# A minibinder interface with a DUF433 domain-containing protein

## The starting interface

The starting design is a helical minibinder of 93 residues that sits against a DUF433 domain-containing protein, mainly through its first helix. All structures and binding effects described here are computed predictions, not laboratory measurements.

Target sequence: MSYLERITVDSEICHGKPCIRGMRWPVEVIIDMIGSGMGFDQILSDHPELEREDIIASLHYAKLSLSGKPLKDVA

Starting binder sequence: MSEEELRRRLKVGGLLILAYVDEDDPDYAKLKEIIEQGPRDARAARRLFRRVRGRLIRAAKRKRLSARQYALMLRDYRTLMRIFRELERREAQ

Residues belong to the binder unless identified as the target's. In the middle of helix 1, Val12 rests on target Met33, Leu15 on target Val29, and Leu16 on target Trp25 and Val29. Arg8 lies against target Ser36 and Met38, while Arg9 and Lys11 form salt bridges with target Asp46 and Asp32, respectively.

Farther along, target Arg24 makes a backbone hydrogen bond with Ala19 and touches Tyr20 and the loop residue Lys63. Glu23 meets target His15. From helix 4, Leu72 and Arg75 contact target Glu49, with the similarly charged Asp76 nearby. Each mutant is built on the running best, initially this design, and compared with it.

## Helix 1, helix 4 and loop position 63

With Glu5 to Arg and Arg75 to Gln, predicted affinity is greatly diminished versus the running best. Glu5 only grazes target Gln42, whereas Arg75 forms a salt bridge with target Glu49 that neutral glutamine cannot keep. The mutant has no reliable bound arrangement, so the contacts do not reveal which mutation is responsible, and neither is kept.

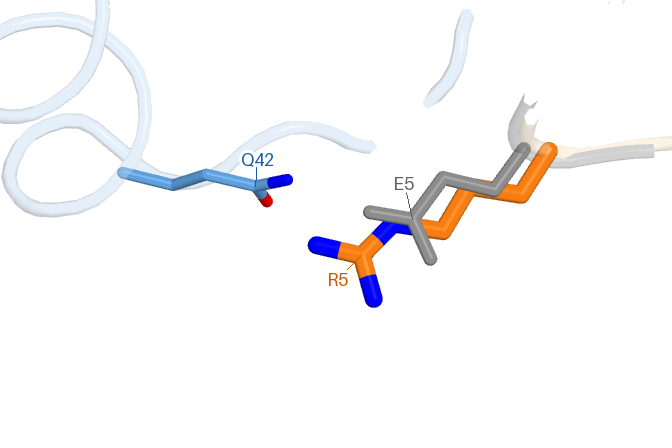
Glu5 to Arg near target Gln42, with the mutant laid onto the earlier pose, the old side chain in gray, the new one in orange and target residues in blue. Each close-up shows one of several predicted models, with close polar atoms joined by dashes; the text goes by what most predictions agree on, which may be fewer bonds.

For Leu16 to Gln with Ala19 to Met, the computed outcome is strongly negative for binding. Leu16 covers target Trp25 and Val29, and Ala19 is close enough to target Arg24 for a backbone hydrogen bond. A polar amide may suit the first site poorly, and a long methionine may crowd the second. The mutant cannot be placed with confidence, and the starting design stands.

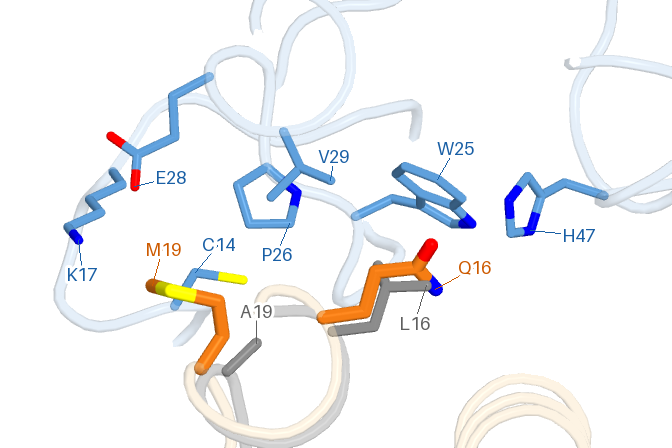
Leu16 to Gln and Ala19 to Met, with target residues including Cys14, Trp25, Pro26 and Val29.

Together, Tyr20 to Ser, Lys63 to Glu and Ile83 to Leu are predicted to strengthen binding. Where tyrosine leans on target Arg24, serine forms a hydrogen bond with it. The loop mutation removes a positive charge from beside the same arginine, and Glu63 only brushes target Glu12 and His15. Position 83 in helix 4 makes no lasting target contact with either side chain. A more suitable polar environment for target Arg24 may explain the gain, although no mutation is isolated. All three are carried forward.

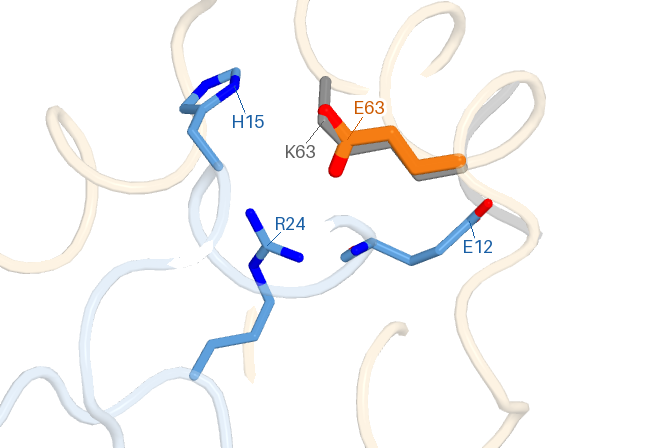
Lys63 to Glu near target Glu12, His15 and Arg24, with the old binder laid onto the new pose.

The Phe84 to Leu mutant's modelled affinity for the target is roughly maintained. Neither side chain at this helix 4 position steadily touches the target, and both are hydrophobic. A new contact between Asp22 and target His15 brings no clear benefit, so the running best keeps Phe84.

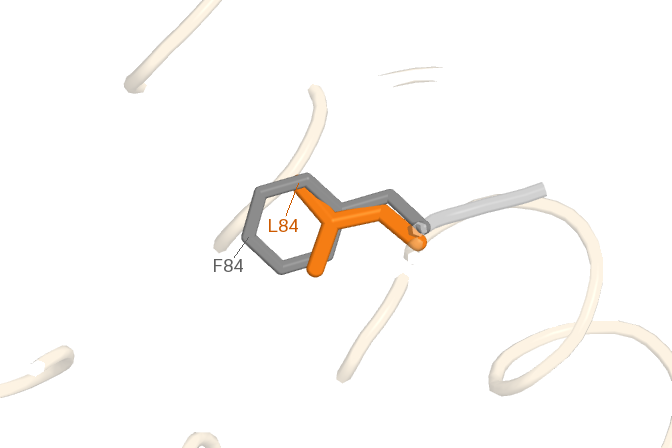
Phe84 to Leu, with no target residue close enough to be drawn.

## The middle of helix 1 and the surrounding charges

With Val12 to Ala and Gly13 to Ala, predicted affinity improves over the running best. The smaller Ala12 still reaches target Met33, while position 13 has no steady target contact before or after. Arg8 shifts from target Met38 to target Ser36, and Leu72 regains contact with target Glu49. Alanine favors a helix more than glycine or valine does, so the pair may stabilize helix 1 or let it seat more closely. Both mutations join the running best.

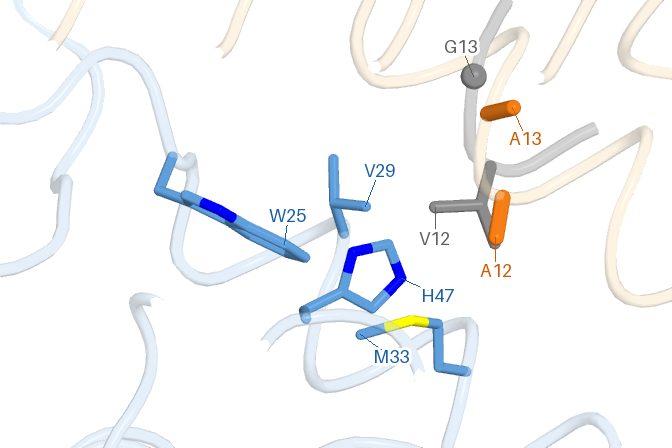
Val12 to Ala and Gly13 to Ala, with target Trp25, Val29, Met33 and His47.

Computed against the running best, Leu16 to Ser is strongly negative for binding. Serine is short and polar, and probably cannot cover target Trp25 and Val29 as leucine does. No dependable complex emerges, and the mutation is dropped. Because it is made alone, it points directly to the importance of Leu16.

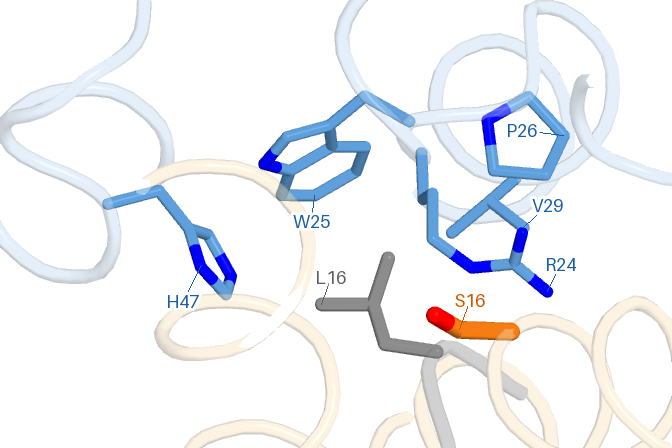
Leu16 to Ser among target Arg24, Trp25, Pro26, Val29 and His47.

The combination of Lys11 to Arg, Glu63 to Asn and Arg75 to Ala is predicted to leave binding about unchanged. Arg11 preserves the salt bridge with target Asp32. In the running best, Glu63 now pairs with target Arg24 and Arg75 still pairs with target Glu49; their replacements make no steady target contact, while Arg8 regains target Met38. The lost bridges therefore seem dispensable here, unless the other changes compensate. The running best stays as it is.

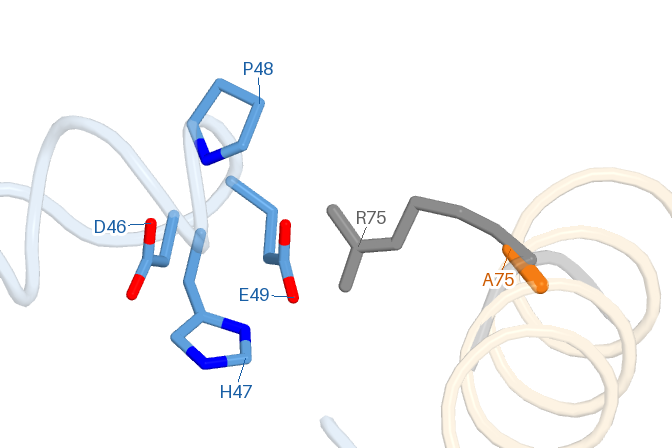
Arg75 to Ala opposite target Asp46, His47, Pro48 and Glu49.

The mutant carrying Glu5 to Ala and Leu16 to Asp has sharply decreased predicted affinity. Glu5 has only a glancing contact with target Gln42 to lose, but aspartate puts a charge where leucine meets target Trp25 and Val29. Given the serine result, position 16 is the likelier cause. The binder's placement becomes uncertain, and both mutations are discarded.

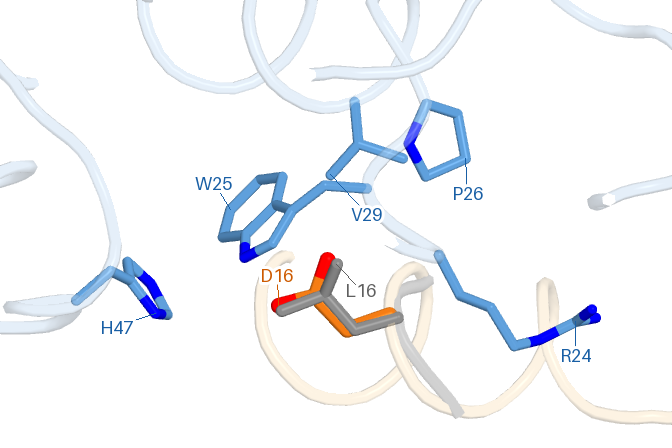
Leu16 to Asp near target Trp25, Pro26 and Val29, with the mutant laid onto the earlier pose.

With Leu15 to Arg, Leu16 to Ser and Arg75 to Asp, expected affinity falls far below that of the running best. Leu15 lies against target Val29 and Asp32, beside the Leu16 site, so the mutant makes a hydrophobic stretch polar. It also puts an acid in place of the basic partner of target Glu49. No convincing complex is found, and none of the mutations is kept. Ser16 is damaging enough alone that little can be concluded about the other two.

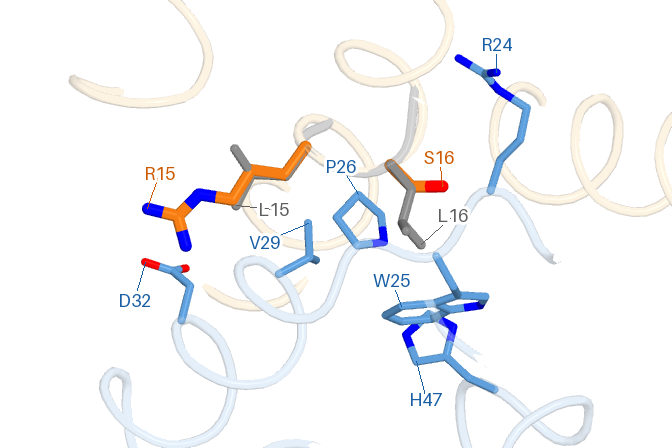
Leu15 to Arg and Leu16 to Ser near target Trp25, Val29 and Asp32, with the mutant laid onto the earlier pose.

For Arg9 to Asn, Ala12 to Val and Ala19 to Leu, the computed effect on binding is strongly negative. Asparagine cannot keep the salt bridge with target Asp46, valine restores bulk beside target Met33, and leucine may not fit where Ala19 meets target Arg24 and Pro26. These possible causes cannot be separated, and the mutant, which lacks a reliable pose, is set aside.

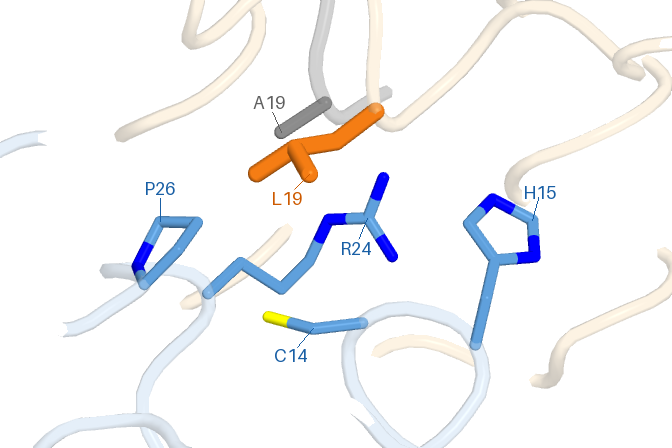
Ala19 to Leu beside target Cys14, His15, Arg24 and Pro26.

Leu15 to Val is predicted to weaken binding greatly. Leucine spans target Val29 and Asp32, whereas the valine mutant has no well-defined placement. Valine is also hydrophobic, but it is shorter and branches next to the backbone, which suggests that reach or helix preference matters here. Leu15 is retained.

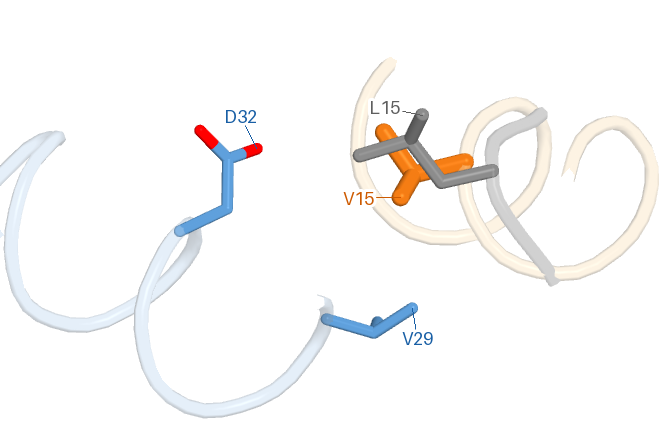
Leu15 to Val facing target Val29 and Asp32.

The modelled affinity of the mutant with Ala19 to Val and Arg75 to Ala drops steeply. Its contacts cannot be assigned reliably, and it is not kept. Ala75, which gives up the bridge to target Glu49, is tolerated in an earlier combination, so suspicion falls on valine crowding target Arg24 and Pro26. This fits the methionine and leucine mutants at position 19, although each includes other mutations.

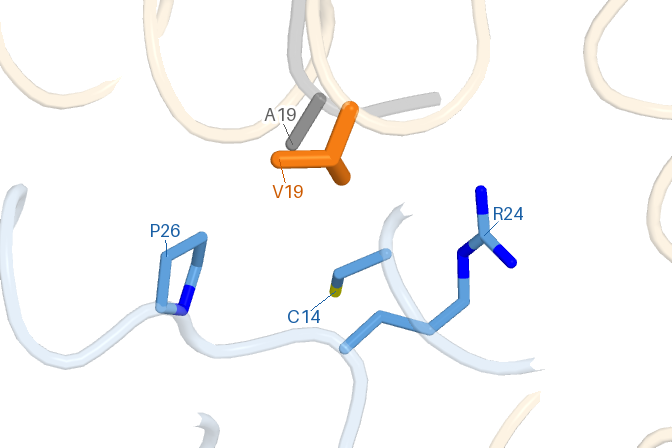
Ala19 to Val beside target Cys14, Arg24 and Pro26.

## Contacts from the loops and helix 4

With Glu63 to Tyr and Arg75 to Tyr, predicted affinity is much diminished versus the running best. Both positions give up salt bridges, to target Arg24 and Glu49 respectively, and no trustworthy pose remains. An earlier mutant tolerates losing both bridges, so the bulk of one or both rings is a more plausible cause than lost charge. Neither tyrosine is adopted.

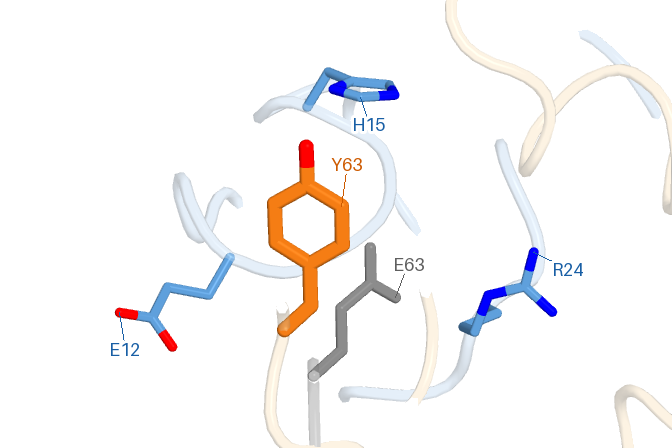
Glu63 to Tyr near target Glu12, His15 and Arg24.

Computed together, Glu23 to Arg, Glu63 to Asn and Gln69 to Tyr are highly unfavorable for binding. In the running best, Glu23 touches target His15, Glu63 pairs with target Arg24, and Gln69 hydrogen-bonds to the backbone of target Gly22. Since Asn63 is tolerated in another combination, the charge reversal at 23 or the ring at 69 may be responsible. The mutant's placement is too uncertain to tell, and the running best is unchanged.

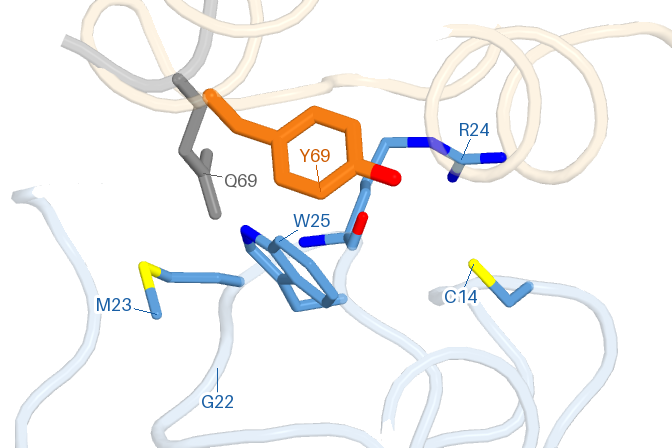
Gln69 to Tyr near target Gly22, Met23 and Arg24, with the mutant laid onto the earlier pose.

## Helix 1 along target Arg24 to Met33

Ile17 to Leu is predicted to strengthen binding greatly. Ile17 has no steady target contact, but in the mutant both Leu17 and Leu16 make backbone hydrogen bonds with target Arg24. Arg8 adds a hydrogen bond to the backbone of target Ser36 and touches target Met38 again. Meanwhile, Glu63 loses its bridge to target Arg24, and Gln69 its bond to target Gly22. Moving the side-chain branch away from the backbone may let helix 1 settle better against the target. This mutant becomes the running best.

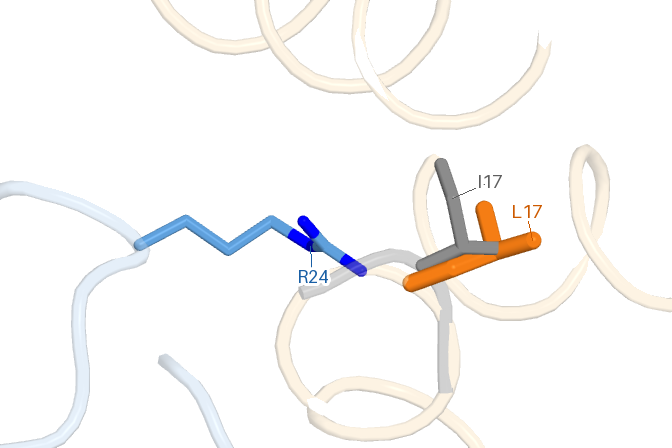
Ile17 to Leu with target Arg24.

The Lys11 to Asn mutant's predicted affinity for the target decreases sharply. Lysine lies along target Asp32 and forms a salt bridge with it, whereas the short, neutral asparagine scarcely reaches it. The hydrogen bonds just gained by Arg8, Leu16 and Leu17 also disappear, although Glu63 pairs with target Arg24 again. Together with the earlier arginine mutant, this suggests that position 11 needs a long, positive side chain. Lys11 stays.

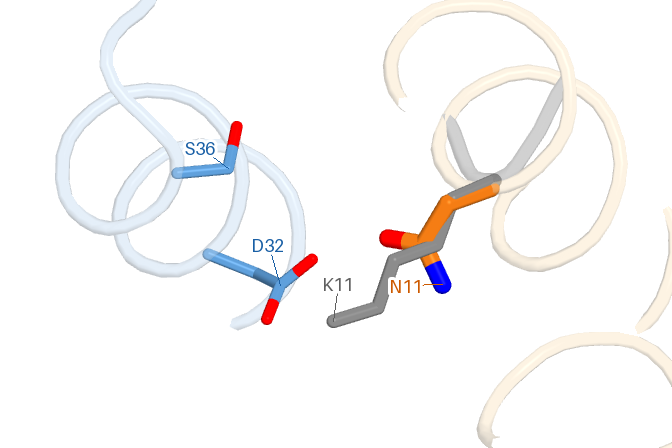
Lys11 to Asn opposite target Asp32 and Ser36.

With Ala12 to Ile, Leu16 to Phe and Leu17 to Ile, expected affinity is far lower than in the running best. Larger side chains may crowd target Met33 at position 12 and target Trp25 and Val29 at position 16, but there is no reliable complex to confirm this. Ile17 also reverses the favorable mutation near target Arg24, so the loss cannot be assigned to bulk alone. None of the three is carried forward.

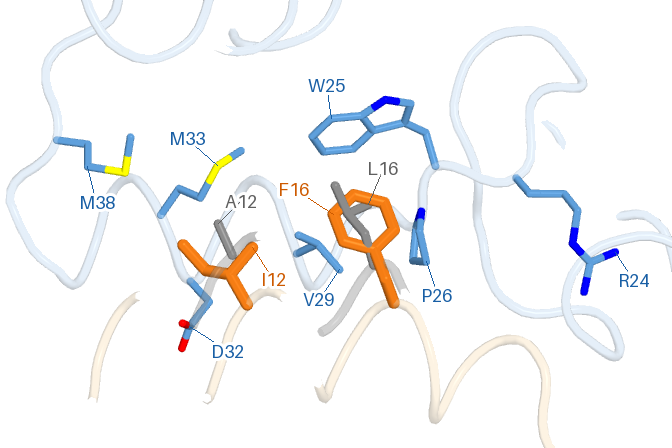
Ala12 to Ile and Leu16 to Phe, with target residues including Trp25, Val29, Met33 and Met38.

## The interface as a whole

The best design overall carries Val12 to Ala, Gly13 to Ala, Ile17 to Leu, Tyr20 to Ser, Lys63 to Glu and Ile83 to Leu. It is predicted to bind far better than the starting design, and its interface is modelled with confidence.

Final binder sequence: MSEEELRRRLKAAGLLLLASVDEDDPDYAKLKEIIEQGPRDARAARRLFRRVRGRLIRAAKRERLSARQYALMLRDYRTLMRLFRELERREAQ

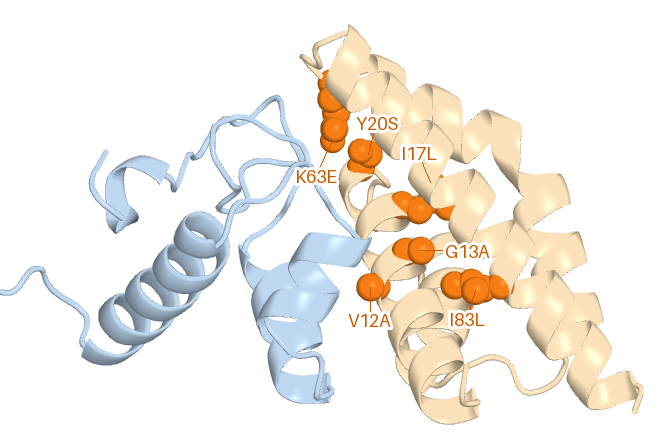
The final complex, with the target in pale blue, the binder in pale orange and the side chains that differ from the start as orange spheres.

The predictions favor an interface carried by helix 1, with leucines at 15 and 16 over target Val29 and Trp25 and a long, positive side chain at 11 facing target Asp32. They also favor leucine over isoleucine at 17, where the contact is a backbone hydrogen bond with target Arg24. Small residues appear to suit the neighboring positions, with alanine at 12, 13 and 19 and serine at 20, although that evidence comes from combined mutations.

Around this center, Arg8 meets target Ser36 and Met38, Arg9 pairs with target Asp46, and Arg64 with target Asp10 and Glu12, but none is tested alone. Salt bridges from positions 63 and 75 seem less essential. The predictions argue most directly against a polar residue at 16, valine at 15 and a short, neutral residue at 11. More tentatively, they disfavor added bulk at 12 or 19, tyrosines at both 63 and 75, and a positive charge beside target Arg24.